Researcher: A loop phenylalanine, with a tryptophan beside it, marks this site on Immunity protein 70 of a polymorphic toxin system from Aureimonas.

The target sequence, possibly one domain of the protein, is: MIDGRMSLDGTSVEDRIEGSVYRARDEFETLDAIVTNGIRSWQFQGDDLIEFVRRCIYAMVDAGAKPFDGDIGGVAPNFYPTDRWGTTREDIADSLIAEWQRQGGGELPFWSYAFAFVEDYYPDGWPEPRR

The starting design, an 81-residue minibinder, is: MSLKEKLVEIGKYFDKNLNPDNEEDVKEFVKEVSDVLKEFGVPDKEVERYASILYSLAKLKNPKLKLANILERLADHIESQ

Here is the predicted structure of the unmutated complex.
Amino acid sequence: MIDGRMSLDGTSVEDRIEGSVYRARDEFETLDAIVTNGIRSWQFQGDDLIEFVRRCIYAMVDAGAKPFDGDIGGVAPNFYPTDRWGTTREDIADSLIAEWQRQGGGELPFWSYAFAFVEDYYPDGWPEPRR
Amino acid sequence: MSLKEKLVEIGKYFDKNLNPDNEEDVKEFVKEVSDVLKEFGVPDKEVERYASILYSLAKLKNPKLKLANILERLADHIESQ
């Protein structure tokens, strides 16, 4: 249980969880930033770290954010919302946490698992996932 | 200047001046960021990876997306490692 835990610089875990929503609304939030904050600023590990990551995902999805994806490589990729990890907060969190754990459950590379608000990027309607 | 300060200034300049459809603008942006990353000792393979990500993001035509904010987040990531 992580409730009421303070970071090294005096920020509550509840404020950081809510902060994920604000970062997603600003431009995007990423799981790499969430995981690094949990490890470095709150010194979370094991089940506490997983709980922190899950609560950030829940807060973002509850507020209306979705996972976004993009095609990185030799073709000009785009930044688009996706249902590839599911559509409920539970499915999205379970799927992303499982992928993260398969990578070792530690810090992630820059630009890992972005979250954003579809209407901020596609105000005229959600396009189908692009190749 | 710190890594973060240098990257954010690059981002602010290109937020005003980068045309996402102009390949030379995108290449100049990526080159300026890459040069700063190398100056601060970021290994070449990581610089190449960040450059690929930034190249893709700089081509997005979304006015909400600010390069200065992306580069601040990149600097935070690098400085936390």

Modeller: The structures and outcomes here are all computed predictions, unverified by measurement. The binder's third and fourth helices meet that aromatic pair, target F110 and W111, while the loop between them reaches target F79, D120 and Y121. Each mutant is made from, and compared with, the best binder so far, called the template.

Researcher: Binder K64 forms a salt bridge with target D120, while R73 pairs with target E27 and lies against F28. Could K64->R with R73->H boost affinity?

Modeller: No, predicted binding falls, so the template stays. R64 keeps its salt bridge, but H73 trades target E27 and F28 for T30, D32 and F110. Losing arginine's reach and charge may hurt, though the two edits cannot be separated.

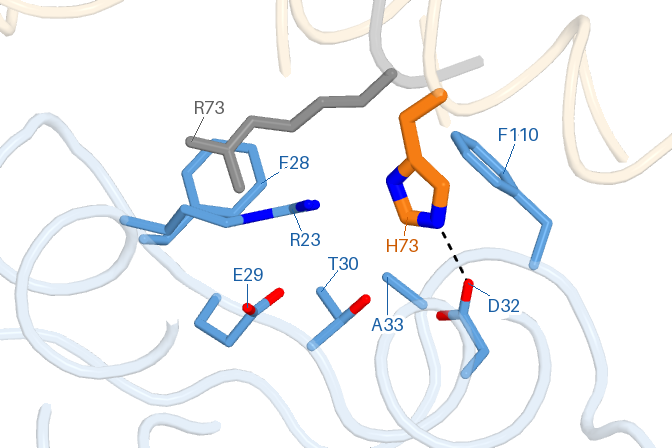
R73->H near target F28, T30, D32 and F110, with the old side chain gray, the new one orange and target residues blue. Here and below, any dashes link polar atoms that lie close in one sampled model; the text counts only contacts that most of the models share.

Researcher: The binder's last residue, Q81, hydrogen-bonds to target E107. What consequence does Q81->E have?

Modeller: Binding is predicted to weaken. E81 loses that bond and only grazes target R40. Glutamate lacks the amide's hydrogen-bond donor, which probably suits the acidic partner.

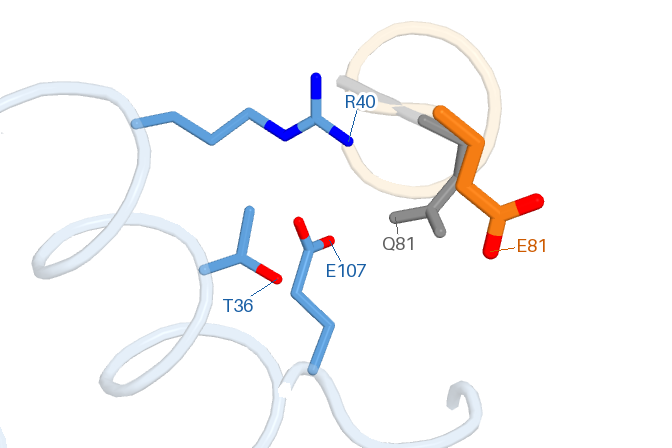
Q81->E near target T36, R40 and E107.

Researcher: Binder L57 rests on target W111, and I70 on target F28. Suppose L57->M and I70->E go in together: what happens?

Modeller: Modelled binding decreases. M57 touches target F110 and W111, and E70 hydrogen-bonds to W111, but the binder shifts and its R49 and Y50 leave F110. Repulsion between E70 and target E27 may contribute.

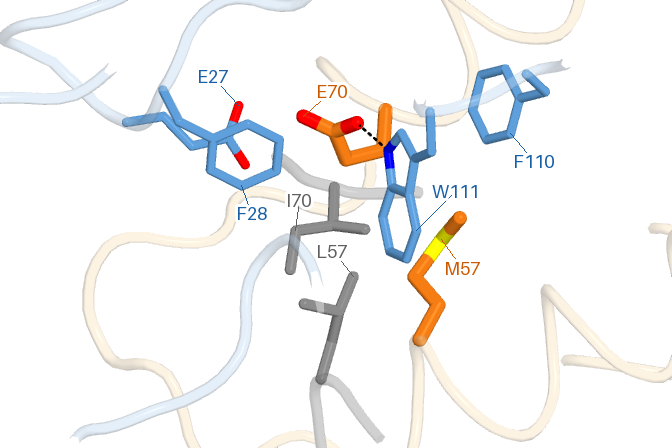
I70->E and L57->M with target E27, F28, F110 and W111.

Researcher: What verdict would you give L57->I with L74->D? These leucines touch target W111 and F110, respectively.

Modeller: Very unfavourable; predicted binding drops sharply. The binder moves, I57 makes only glancing contacts, and several contacts with target F110 vanish. D74 ends up near the like-charged target E27. An acid probably suits this aromatic patch poorly, though either edit could contribute.

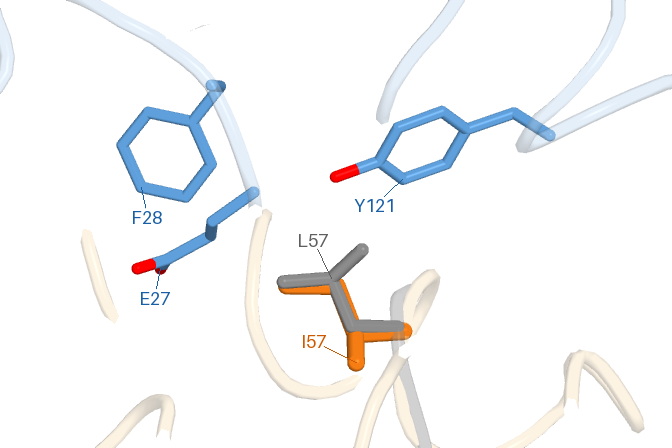
L57->I near target E27, F28 and Y121, with the old binder laid onto the new pose.

Researcher: Y50, in binder helix 3, leans on target F110. Does the Y50->Q mutant bind more tightly than the template?

Modeller: No, it is predicted to bind far more weakly. Q50 hydrogen-bonds to target W111, but the pose changes and binder I53 also loses target F110. The ring seems to seat the helix in a way that one hydrogen bond cannot.

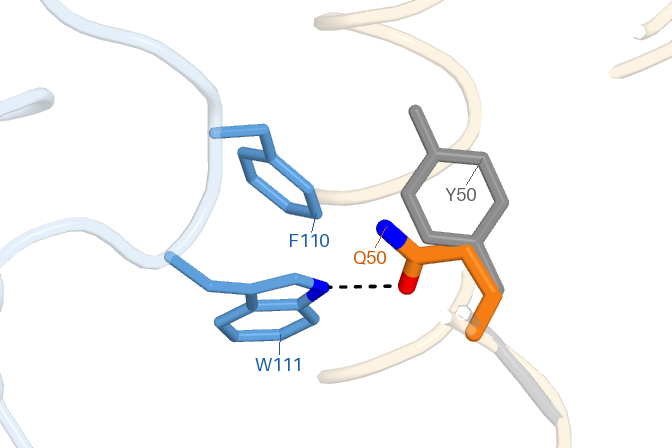
Y50->Q with target F110 and W111, the old binder overlaid on the new pose.

Researcher: K66, in the binder's loop, only brushes target E27. What does K66->S do to the strength of the complex?

Modeller: Nothing notable in the prediction, so it is not kept. Serine brushes the same residue, suggesting that the lysine adds little.

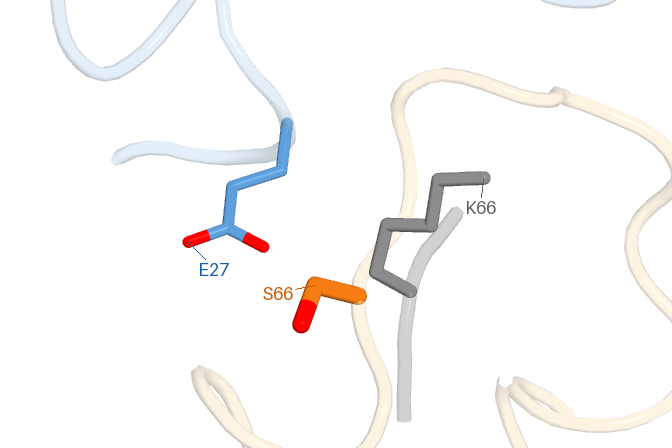
K66->S beside target E27.

Researcher: Could Q81->L, replacing the hydrogen-bond partner of target E107, boost affinity?

Modeller: No, it is expected to reduce binding. L81 merely skims target R40 and E107. Both an acid and a hydrophobe fare worse here, which points to the lost hydrogen bond.

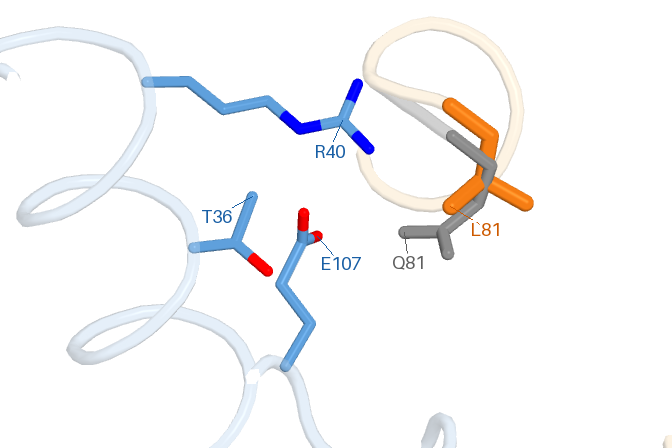
Q81->L near target T36, R40 and E107.

Researcher: L74, in binder helix 4, sits against target F110. What consequence does L74->R have?

Modeller: Predicted binding becomes much weaker. The mutant cannot be placed reliably, so its contacts are unknown. A long, charged side chain probably disrupts a close hydrophobic fit.

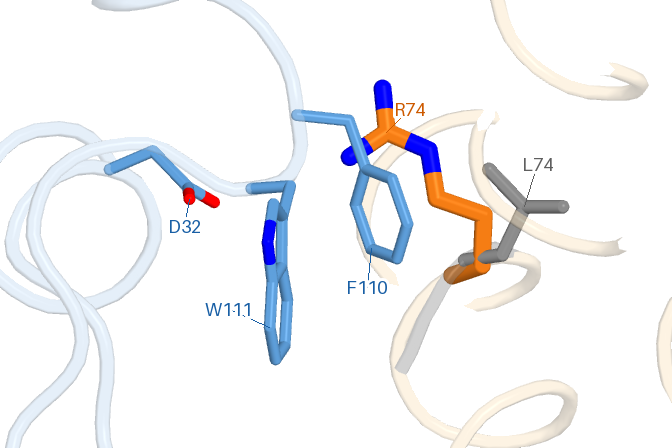
L74->R laid onto the earlier design's pose, with target D32, F110 and W111.

Researcher: Binder loop residue L60 contacts target F79. If L60->Y is introduced, what happens to binding?

Modeller: It decreases in the model. Y60 makes a backbone hydrogen bond with target V75, but the binder shifts, and its R49 and I53 lose target F110. The larger ring may not fit the original arrangement.

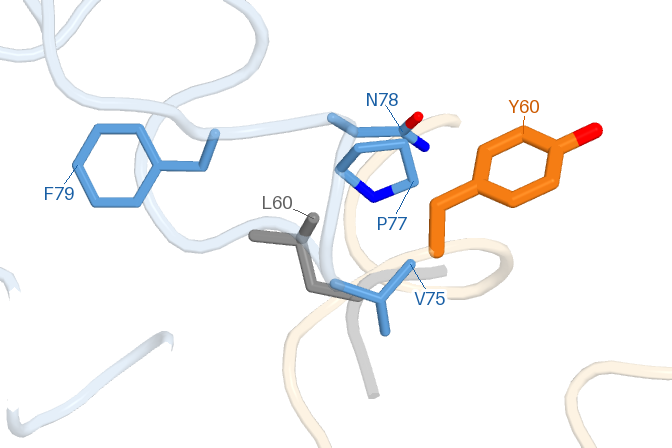
L60->Y with target V75, P77, N78 and F79.

Researcher: Binder L65, in the same loop, lightly touches target E27 and Y121. What is your verdict on L65->I?

Modeller: Unfavourable; computed binding goes down. I65 actually settles against target Y121, so the contacts do not explain the loss.

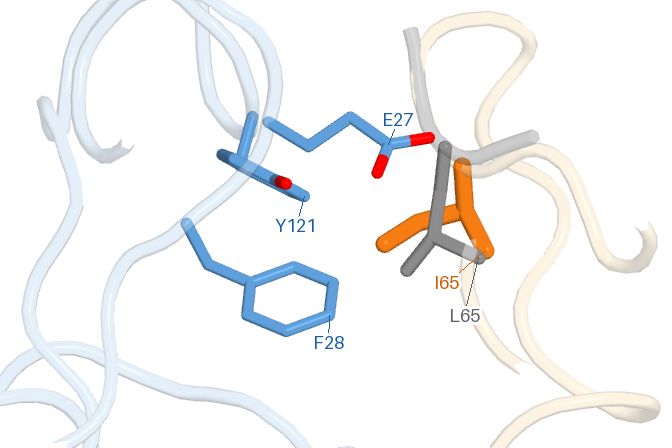
L65->I near target E27, F28 and Y121.

Researcher: S52, in binder helix 3, just reaches target I72. Does the S52->A mutant bind more tightly than the template?

Modeller: Yes, it is predicted to, and it becomes the template. The contact with target I72 remains marginal. Alanine favours helices more than serine does, so the benefit may lie within the binder.

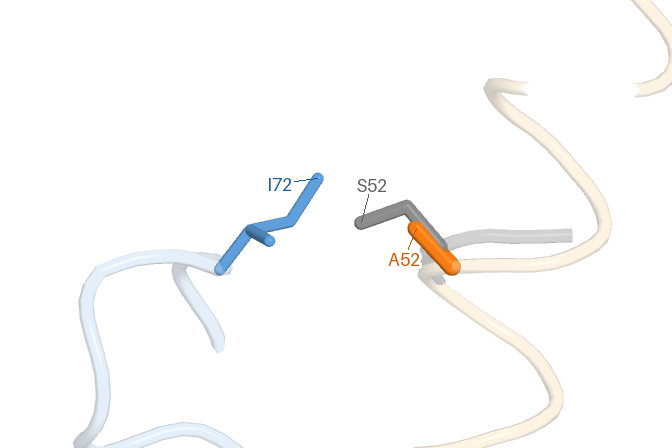
S52->A beside target I72.

Researcher: Binder I53 now touches target I72, F110 and W111, and R73 still pairs with target E27. What do I53->L and R73->Y do to the complex?

Modeller: They weaken it greatly in the prediction. L53 loses target I72, while Y73 keeps a hydrogen bond to the backbone of target F28 but forfeits the salt bridge. Either loss could matter.

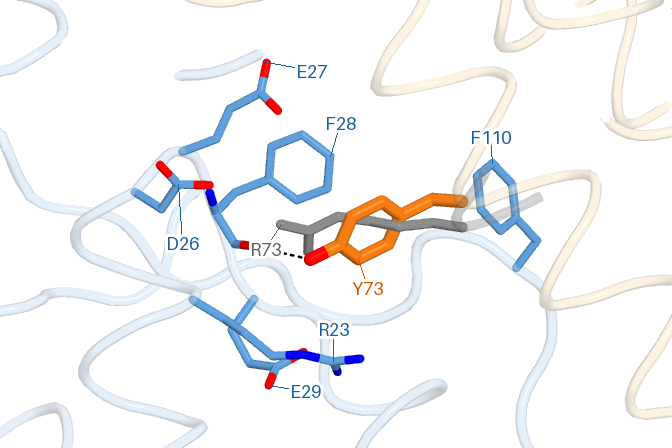
R73->Y with target R23, E27, F28 and F110.

Researcher: Could I53->V alone, at that contact with target I72, F110 and W111, boost affinity?

Modeller: No, expected binding falls. V53 keeps both aromatics but loses target I72, and binder R73 loses its salt bridge. Valine may be too short to fill the space.

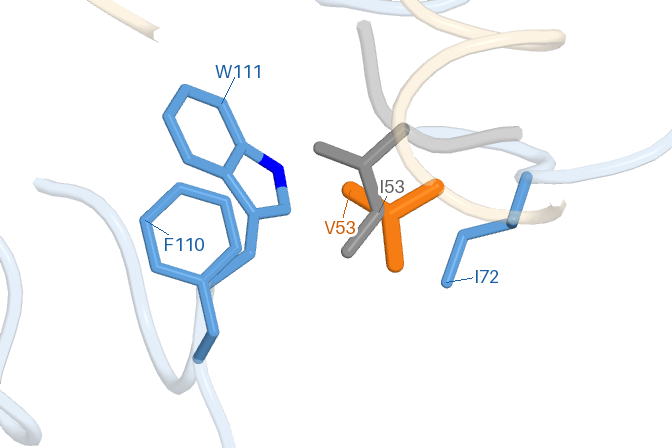
I53->V with target I72, F110 and W111.

Researcher: Binder K64 pairs with target D120 and hydrogen-bonds to the backbone of target R25. What consequence does K64->Q have?

Modeller: Predicted binding becomes stronger, and the edit joins S52->A in the template. Q64 gives up both bonds and only grazes target D26 and E27. Elsewhere, binder A52, L57 and L60 gain packing against target I72, F79 and F28, respectively, although binder R73 loses its salt bridge. Releasing the loop may allow a better hydrophobic fit.

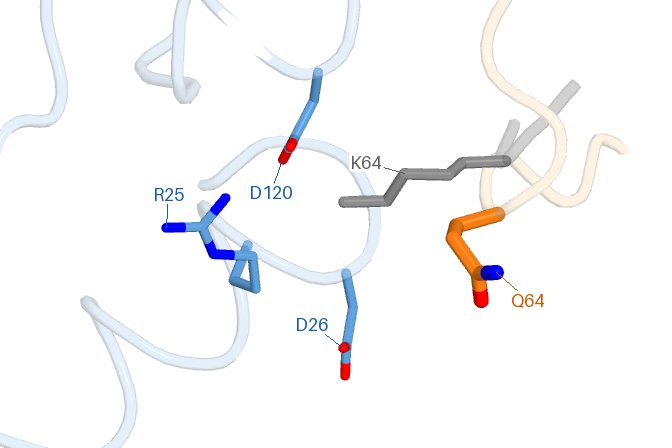
K64->Q near target R25, D26 and D120.

Researcher: K59, at the end of binder helix 3, skims target V75 and A76. Suppose K59->L goes in: what happens?

Modeller: Modelled binding stays put, as does the template. L59 scarcely reaches target A76 and N78, so this position seems peripheral.

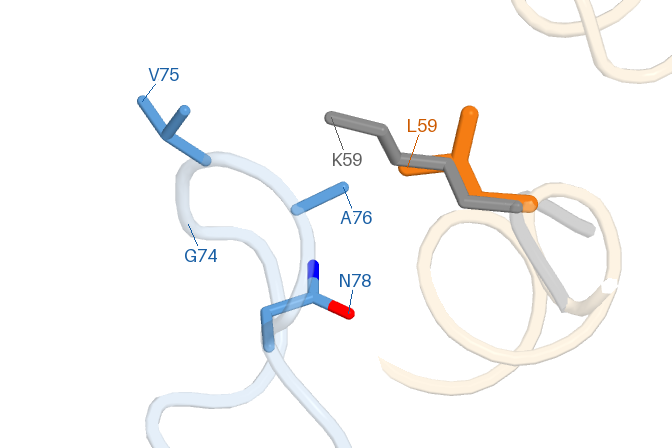
K59->L near target V75, A76 and N78.

Researcher: What verdict would you give K66->S with L74->V? The lysine brushes target E27, and the leucine rests on target F110.

Modeller: Strongly unfavourable; predicted binding goes far down. The S66 backbone bonds to target E27 and V74 still touches target F110, but the packing recently gained by binder A52, L57 and L60 disappears. Since K66->S was neutral on an earlier template, valine is the likelier cause.

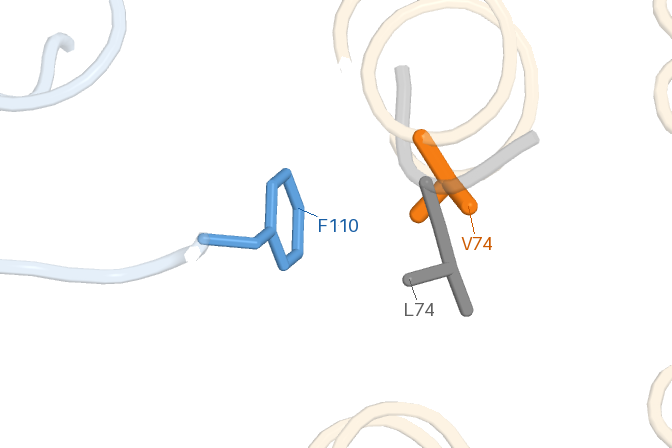
L74->V against target F110.

Researcher: Binder Q64 grazes target D26 and E27, and L74 meets target F110. Does a mutant with Q64->F and L74->I bind more tightly?

Modeller: No, computed binding is far weaker. F64 lies against target D120, and binder N62 loses its hold on target D120 and Y121. I74 retains target F110. The new ring may disturb the loop, or isoleucine's branching may fit the helix poorly; neither is isolated.

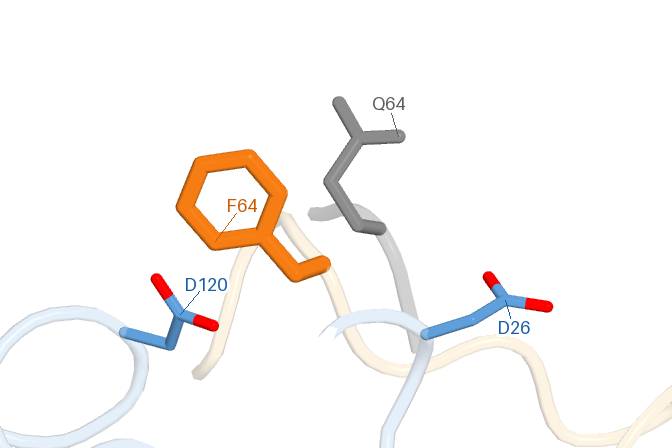
Q64->F with target D26 and D120.

Researcher: In the current template, binder I53 rests on target W111. What does I53->V do to the complex here?

Modeller: It is again predicted to weaken it. V53 touches target F110 and W111, while binder N62 and N69 lose packing on target D120 and E27. The local contacts do not explain this, but both templates favour isoleucine.

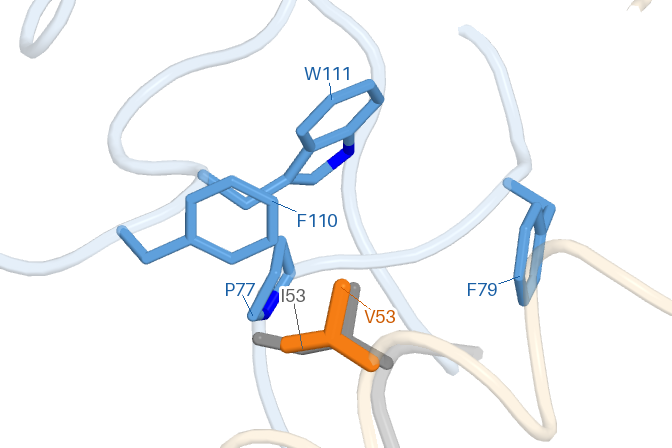
I53->V with target P77, F79, F110 and W111.

Researcher: Binder K59 skims target V75 and A76, while H77, in helix 4, covers target P109 and F110. Could K59->L with H77->Y boost affinity?

Modeller: Yes, predicted binding rises, and both edits are kept. L59 has no lasting target contact, Y77 covers the same pair as histidine, and binder R73 regains its salt bridge. K59->L alone was neutral on this template, so tyrosine probably supplies the gain, perhaps by laying a broader ring over proline and phenylalanine.

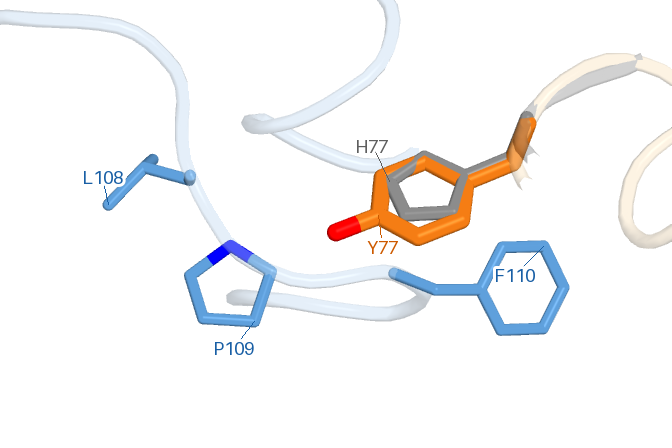
H77->Y with target L108, P109 and F110.

Researcher: Which design comes out best overall?

Modeller: The one carrying S52->A, K59->L, K64->Q and H77->Y. It is predicted to bind far better than the start, with a confidently modelled interface.

Its sequence is: MSLKEKLVEIGKYFDKNLNPDNEEDVKEFVKEVSDVLKEFGVPDKEVERYAAILYSLALLKNPQLKLANILERLADYIESQ

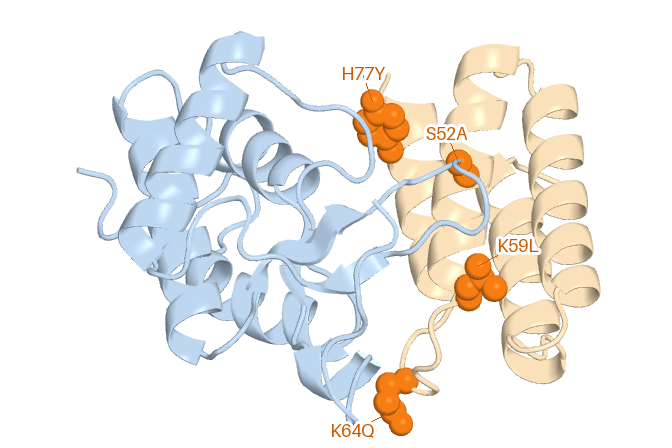
The final complex, with the target pale blue, the binder pale orange and side chains that differ from the start as orange spheres.

Researcher: What does this target want from a binder?

Modeller: The predictions favour a closely fitted hydrophobic surface around target F110 and W111. On the binder, that means tyrosines at 50 and 77, isoleucine at 53 and leucine at 74, with L57 alongside and R49 bonding to the target backbone. Alanine at 52 suits the edge by target I72, and leucines at 60 and 65 meet target F28.

Among polar binder positions, they favour glutamine at 64 and 81. R73 pairs with target E27 and looks worth keeping, although it changed only alongside other edits. Positions 59 and 66 appear tolerant.

They disfavour removing the ring at 50, shortening 53, enlarging 60, and probably placing acids near target E27. Above all, they favour leaving L74 alone: every mutant that replaces it, even with another hydrophobe, is predicted to bind far more weakly.